Student: The target is a ferritin Dps family protein from Bacillota.

Target sequence: MDLSQVKCDLPYPEVNVTKDLSEARLILPNYAGRDSETTAILTYAYQSYMTADLKKILEEIAIVEMTHHEMLGEAIVKLGGYPIIGSGCFWNGSFINYTSNPKVYLKNNIDGEKLAIKNYEKTILALNQRDLKLLLERIILDEEVHIKIFEELLLKYDET

Starting binder: SKEEQGLAIIEALGKAGGVDPKIVREIKEKFVENLLDFLEAAHKAAREETDPSAKFDIFLIAILIQMQFFDEFLEAFEKARQ

Co-folded model of the target and the binder:
């Protein structure tokens, strides 16, 4: 499987951190909050079932988001936190937009990715440890690739 | 039971995604024995999997089990902290 078309080509950084529960809490919303990796994964999974000709590209993008999710979870553990879905961030199913029309959900996906980047940038400003900042900055590069893909797909669907 | 529900989730998604039955069995065994070992095994299997459909479904199993067994994972993480 070649994910290079759905992510930035740069390697993911190694993350060496000391325990800091406050930083674990700062990352938790990116992991499992409203506009989080968890929400993106489940949103794109749903969409992949509803639109056959977008199934492969949505699955590939979701796998990148799943990789982000794992890296954030590992970072939270190293910081002494718990990478829990649903408790510390109040994640619930209403965070998923269950729209099945690709003309609508591609636009929603673009908006969601832009908001996720904004949230990552906010988290980066609050973080102290360099390796955490580098991880989140690297994740943003993938989100920028996803936005361009969704914008291109949206244009394709608008031509019908 | 809740345990039976978790095993059913793992079996159903593993089958639908075409995940190697050997991997599905290992993940089910770890799920029963130790939730943190389950999570580690699922993530490792997902990273090593080359078939996109299977990789996607292994990751999805991990997330859905974490959501379904939120209290049990919290307890497991607290135990491991010691």
């Amino acid at each position: 499987m070649d994910l290079s078309q759905v992510k930035c080509d740069l390697p993911y950084p190694e993350v060496n951190v000391t325990k800091d529960l406050s930083e674990a809490r700062l990352i938790l919303p990116n992991y499992a909050g409203r506009d989080s990796e968890t929400t993106a994964i489940l949103t794109y999974a749903y969409q992949s079932y509803m639109t056959a000709d977008l199934k492969k590209i949505l699955e590939e993008i979701a796998i990148v988001e799943m990789t982000h999710h794992e890296m954030l979870g590992e970072a939270i553990v190293k910081l002494g936190g718990y990478p829990i879905i649903g408790s510390g961030c109040f994640w619930n199913g209403s965070f998923i937009n269950y729209t099945s029309n690709p003309k609508v959900y591609l636009k929603n996906n673009i908006d969601g990715e832009k908001l996720a980047i904004k949230n990552y940038e906010k988290t980066i400003l609050a973080l102290n440890q360099r390796d955490l900042k580098l991880l989140l900055e690297r994740i943003i590069l993938d989100e920028e690739v996803h936005i361009k893909i969704f914008e291109e797909l949206l244009l394709k669907y608008d031509e019908t | 039971s809740k345990e039976e529900q978790g095993l059913a989730i793992i079996e159903a998604l593993g089958k639908a995604g075409g995940v190697d039955p050997k991997i599905v069995r290992e993940i089910k065994e770890k799920f029963v024995e130790n939730l943190l070992d389950f999570l580690e095994a699922a993530h490792k299997a997902a990273r090593e999997e080359t078939d996109p459909s299977a990789k996607f479904d292994i990751f999805l199993i991990a997330i859905l089990i974490q959501m379904q067994f939120f209290d049990e994972f919290l307890e497991a993480f607290e135990k491991a902290r010691q």

All structures and outcomes here come from computed predictions, not measurements. Would F56->V, I63->S and F70->Y make the binder better?

Tutor: Probably not; it looks worse. In the starting binder, our first template, F56 on helix 4 lies against target A45, E59, A62, I63 and M66, while binder I63 meets target I41 and F70 meets target I84. Valine and serine plausibly bury less nonpolar surface, but the variant has no reliable pose to confirm that.

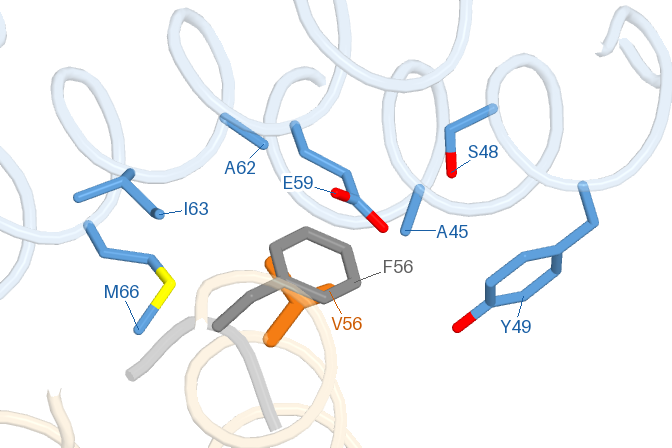
F56->V, with the old side chain gray, the new one orange and target residues blue, including A45, I63 and M66. In every panel, a dashed line is a polar contact in that particular model; the description keeps to bonds found in a majority of the models.

Student: Suppose F70->Y and F73->I are introduced. What happens to binding?

Tutor: The prediction is little change at all, so the template stays. On helix 5, Y70 rests on target I84 as phenylalanine does, and position 73 only grazes that residue either way. Binder Q66 gains a hydrogen bond to the target P83 backbone and F77 reaches target V77, without evident benefit.

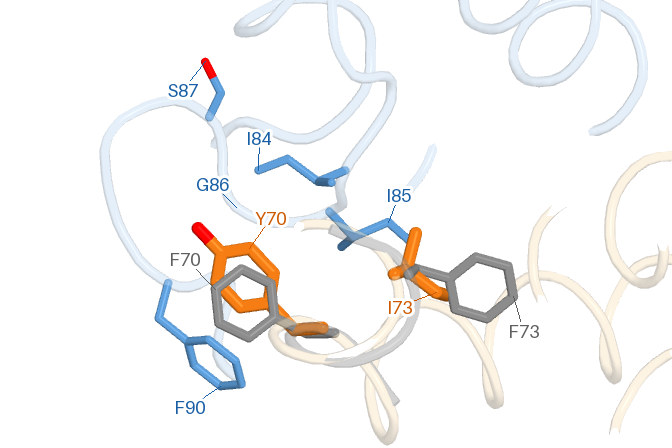
F70->Y and F73->I beside target I84, I85 and F90.

Student: Is the variant with F73->V, E78->R and R81->M a stronger binder?

Tutor: No, it is predicted to be weaker. Template E78 and R81 both lean on target Y82, and R81 hydrogen-bonds to it. Methionine cannot donate that bond, which may matter, though the new contacts are uncertain.

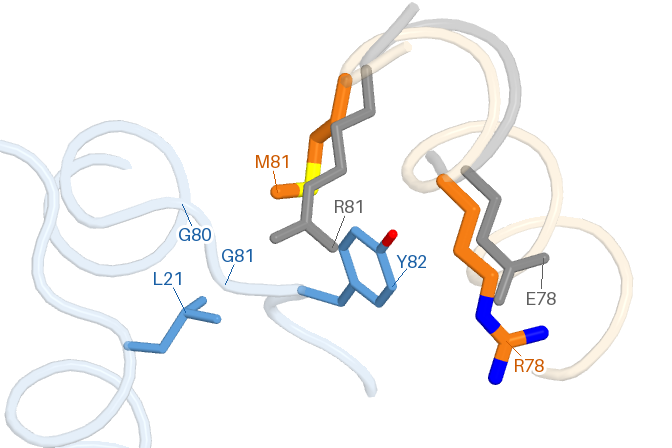
R81->M and E78->R, overlaid on the template's pose, near target G80, G81 and Y82.

Student: Would T50->V with F56->N bind better or worse than the template?

Tutor: Worse, by prediction, with no dependable placement. The binder's loop residue T50 only brushes target M1, so the likelier cost is exchanging the well-packed F56 ring for a small polar amide.

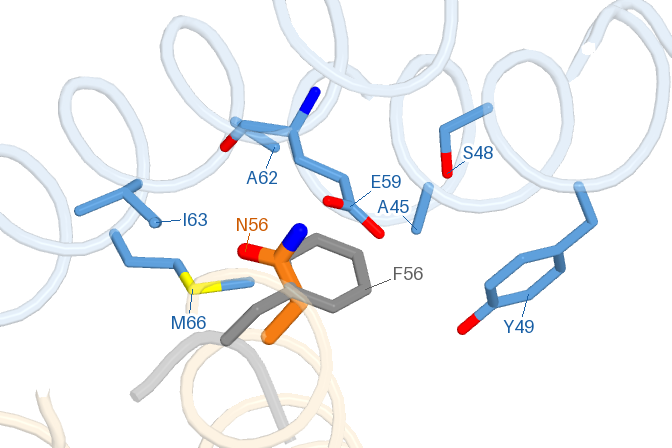
F56->N among target A45, A62, I63 and M66.

Student: Would R47->K, K55->D and I63->V make the binder better?

Tutor: Probably not; it looks far worse. Template R47 on helix 3 forms a salt bridge with target E70, K55 lies against target M1 and I63, and binder I63 touches target I41. Aspartate may be unwelcome near the target's acidic helix, but without a trustworthy pose that remains an inference.

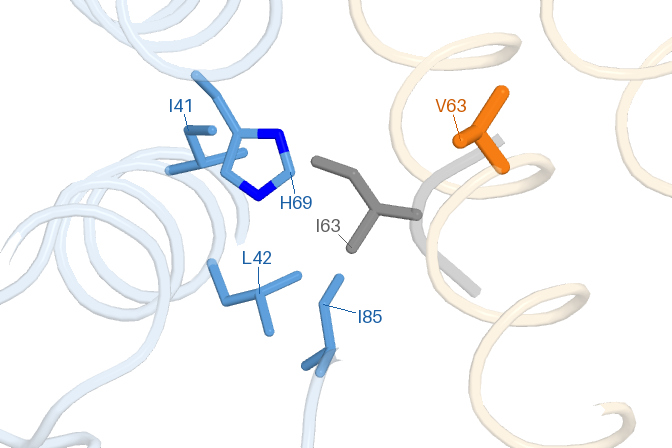
Binder I63->V, overlaid on the template's pose, near target I41, L42 and H69.

Student: Suppose Q66->M and F77->W are introduced. What happens?

Tutor: Binding is expected to weaken. Template Q66 hydrogen-bonds to target Y31 and touches I85, while F77 sits against target Y82, P83 and I84. Methionine gives up the amide and tryptophan adds bulk, but the variant's position is unresolved, and neither can be singled out.

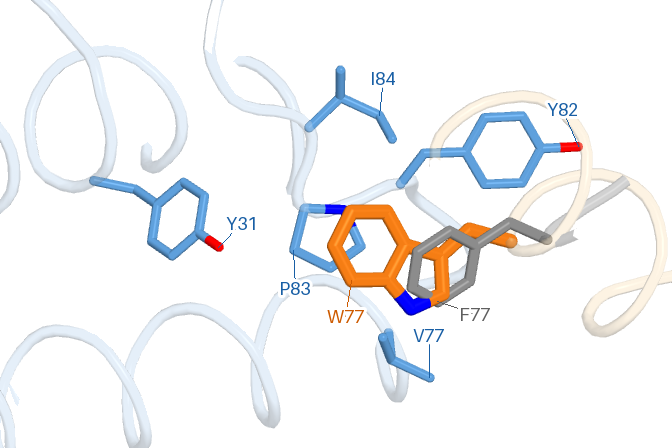
F77->W, overlaid on the template's pose, beside target Y82, P83 and I84.

Student: Is the variant with E49->P and F56->M a stronger binder?

Tutor: No, it is modelled as weaker, with an uncertain pose. Binder E49 has no lasting target contact, though proline could constrain its loop. Methionine keeps position 56 nonpolar, but a flexible chain may fill that site less well than a flat ring.

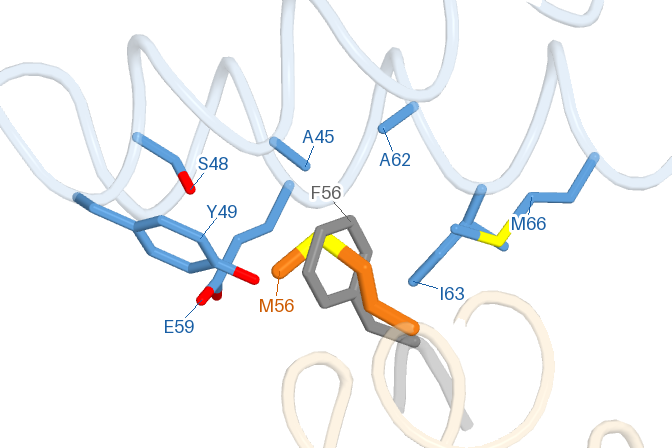
F56->M near target A45, Y49, I63 and M66.

Student: Would F56->I with Q66->F bind better or worse than the template?

Tutor: Far worse, the prediction says. Branched isoleucine may not reach across the target helices as F56 does, and phenylalanine puts a rigid ring where Q66 bonds to target Y31. No credible complex emerges to separate these possibilities.

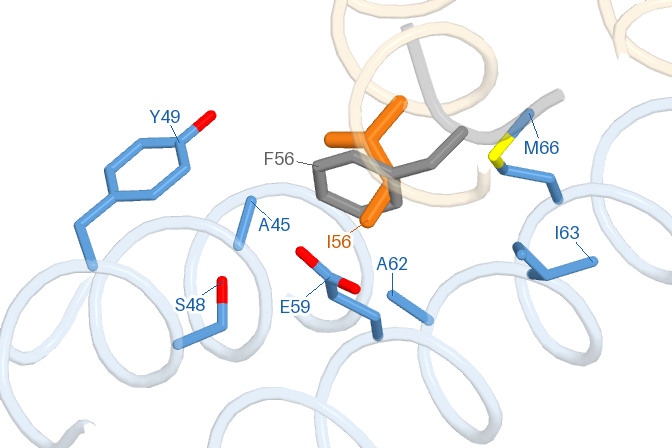
F56->I among target A45, E59, I63 and M66.

Student: Would R47->K, K55->E and F59->I make the binder better?

Tutor: Probably not; it looks worse, and its contacts are unclear. This step alters the bridge to target E70, removes the F59 ring from target M66 and again makes binder position 55 acidic. Both acidic variants also carry R47->K, so charge repulsion is only one candidate explanation.

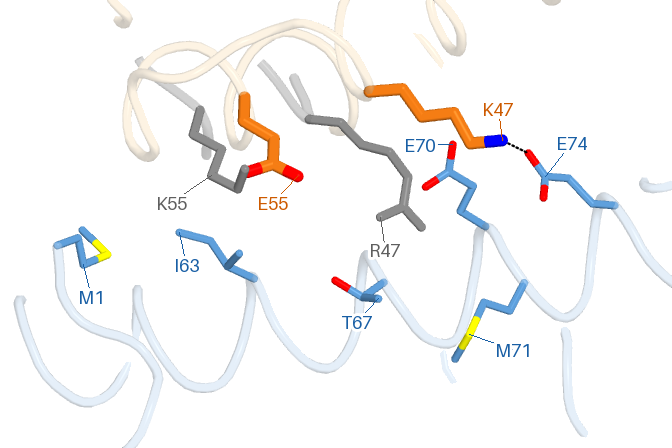
R47->K and K55->E near target M1, I63 and E70.

Student: Suppose E49->V, T50->W and L60->W are introduced. What happens?

Tutor: Predicted binding weakens sharply. These template residues contribute little contact: T50 skims target M1, and L60 skims target L42, Y49 and M66. Light contact need not mean spare room, and two tryptophans may crowd the interface, although no reliable structure shows this.

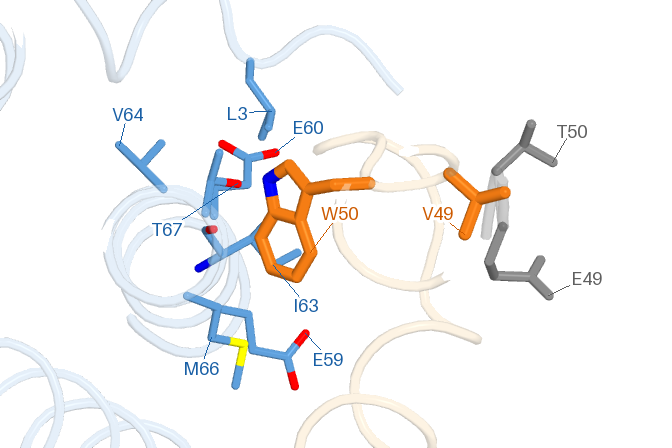
T50->W and E49->V, overlaid on the template's pose, near target L3, E60 and I63.

Student: Is the variant with Q66->F, F73->W and F77->M a stronger binder?

Tutor: No, it is computed to be much weaker, with no settled pose. All three template residues face the target loop from Y82 to I85. Larger rings at 66 and 73, together with a lost ring at 77, may spoil the fit there.

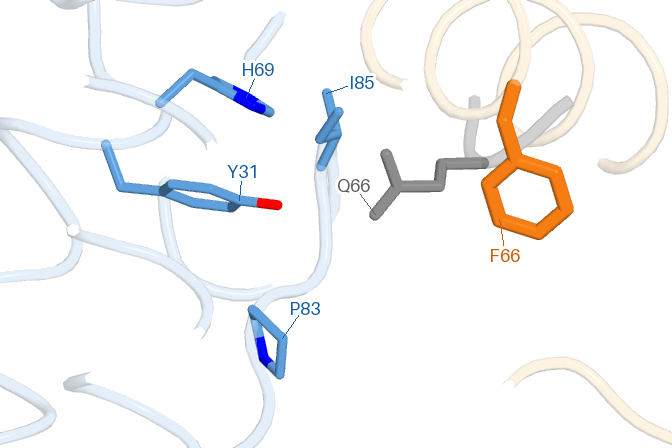
Q66->F, overlaid on the template's pose, beside target Y31, H69, P83 and I85.

Student: Would K55->T with F59->R bind better or worse than the template?

Tutor: Far better, by prediction, and it becomes the template. On helix 4, R59 keeps phenylalanine's contact with target M66 and adds a salt bridge to target E70. Arginine seems suited here, with a hydrocarbon stem for the methionine and a charged tip for the glutamate. T55 retains the contacts with target M1 and I63, though neither replacement is tested alone.

Elsewhere, binder T50 forms a backbone hydrogen bond with target M1, L60 settles against target M66, and R81 moves its hydrogen bond from target Y82 to the V77 backbone. Binder R47 and I63 lose their packing against target E70 and I41, respectively.

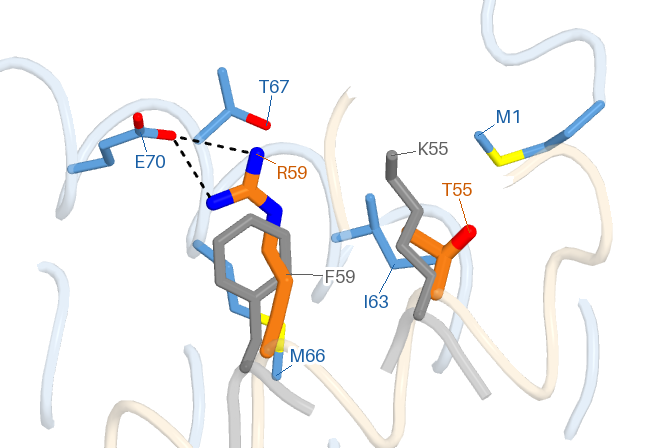
F59->R and K55->T beside target M1, I63, M66 and E70.

Student: Would R59->Y, A62->L and L74->R make the binder better?

Tutor: Probably not; it looks far worse and cannot be placed reliably. Tyrosine cannot keep the salt bridge to target E70, and arginine brings charge where L74 covers target Y82 and I84. Either could hurt, as could enlarging binder A62, which has no consistent target contact.

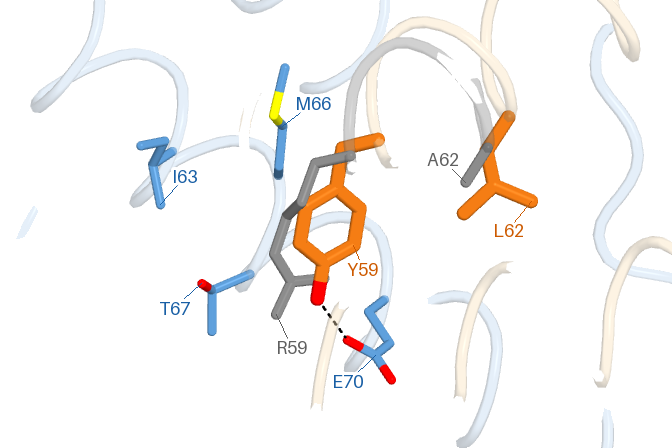
R59->Y and A62->L near target M66, T67 and E70.

Student: Suppose T50->I, L60->Y and I63->M are introduced. What happens?

Tutor: Binding is expected to weaken greatly. In this template, L60 meets target M66 and binder I63 meets target H69. T50 bonds to target M1 through its backbone, which isoleucine retains, so disturbed helix 4 packing seems likelier. The variant's own contacts are unknown.

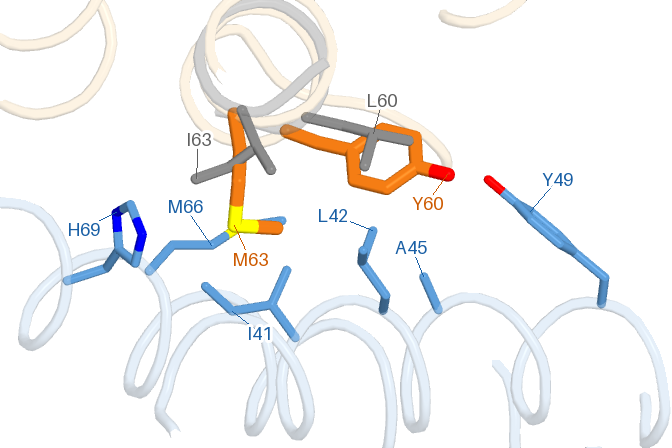
Binder I63->M and L60->Y, overlaid on the template's pose, near target I41, M66 and H69.

Student: Is the variant with P52->T, T55->K and F77->Y a stronger binder?

Tutor: Yes, it is predicted to be stronger, and all three replacements carry forward. Y77 keeps the ring's contacts with target Y82, P83 and I84 and adds V77. Position 52 trades packing against target M1 for glancing contact with E59, E60 and I63. The restored K55 touches target I63 but no longer M1, and binder I63 regains target I41. The wider reach of Y77 may help, but this step does not isolate it.

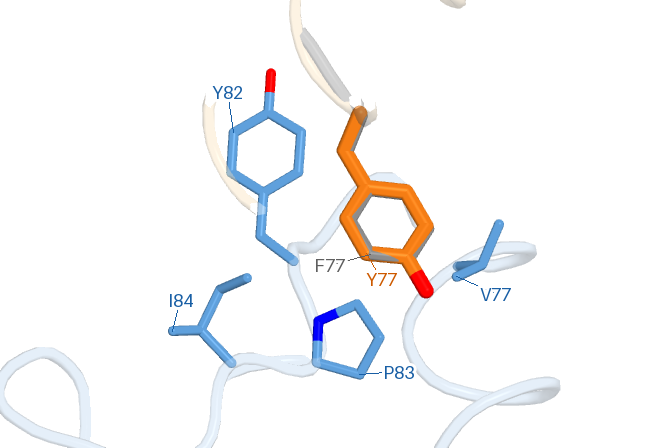
F77->Y against target V77, Y82, P83 and I84.

Student: Would D57->H, Q66->M and F70->P bind better or worse than the template?

Tutor: Better, according to the prediction, making this the new template. Binder D57 has no stable target contact, whereas H57 hydrogen-bonds to target Y49. Binder M66 loses glutamine's bond to target Y31, and it and P70 only graze the target. The histidine bond may outweigh those losses; the contacts do not explain why proline, usually awkward in a helix, is tolerated.

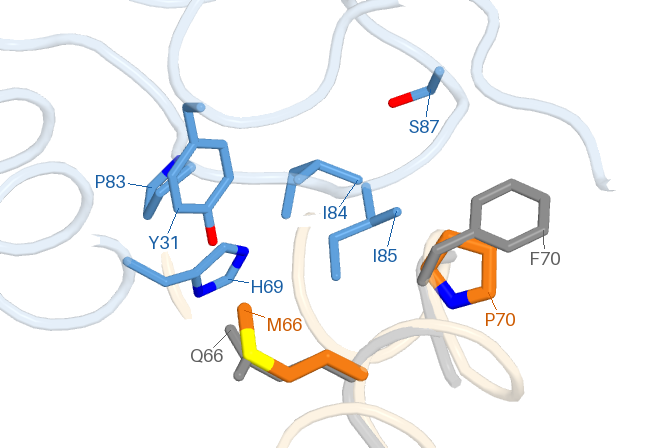
Q66->M and F70->P near target Y31, H69, I84 and I85.

Student: Would L13->F, L60->V and Y77->F make the binder better?

Tutor: Probably not; it looks far worse. Position 13 on helix 1 brushes target Y49 either way, and F77 keeps tyrosine's packing partners. The visible loss is at 60, where the shorter valine scarcely reaches target M66. That may contribute, but the contacts hardly explain so large a drop.

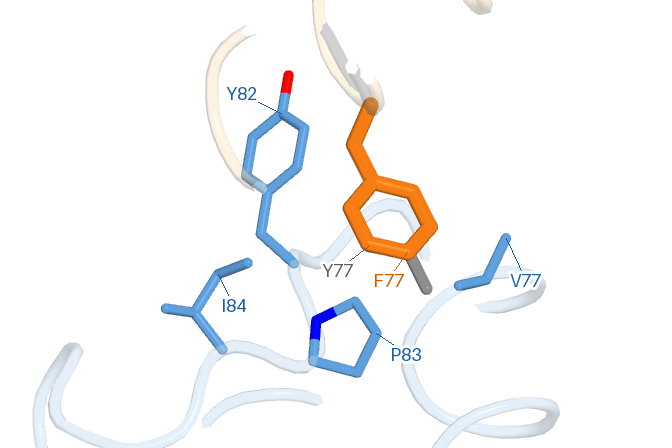
Y77->F beside target V77, Y82, P83 and I84.

Student: Which design is best overall?

Tutor: The template carrying P52->T, D57->H, F59->R, Q66->M, F70->P and F77->Y. It is predicted to bind far better than the start, with a confidently modelled interface.

Its sequence: SKEEQGLAIIEALGKAGGVDPKIVREIKEKFVENLLDFLEAAHKAAREETDTSAKFHIRLIAILIMMQFPDEFLEAYEKARQ

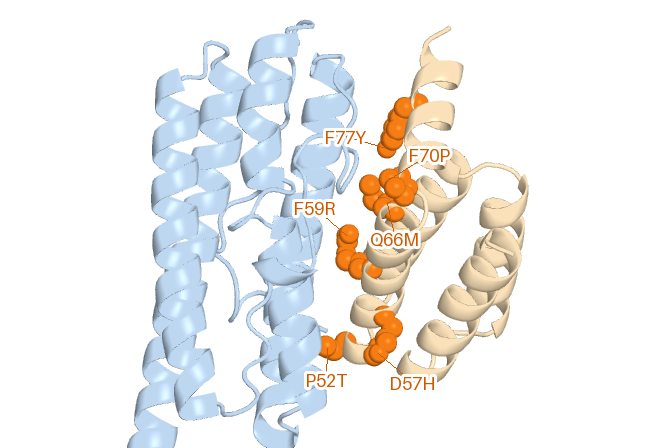
The whole final complex, with the target pale blue, the binder pale orange and side chains that differ from the start as orange spheres.

Student: What does this target want from a binder?

Tutor: The predictions favor a nonpolar face on helix 4: F56 against target A45, A62, I63 and M66, L60 against target M66, binder I63 against target I41 and H69, and M67 against target L42, I85 and W91. Polar partners border it, with R47 and R59 bridging to target E70, H43 resting against that same glutamate, and H57 bonding to target Y49.

On helix 5, they favor L74 and a tyrosine or phenylalanine at 77 covering the target loop from Y82 to I84. E78 lies against target Y82, and R81 bonds to the backbone of target V77, G80 and G81.

They disfavor variants that replace F56 or L60, make position 55 acidic, put phenylalanine at 66 or add charge at 74. Each of those replacements comes with others, so treat them as cautions rather than isolated effects.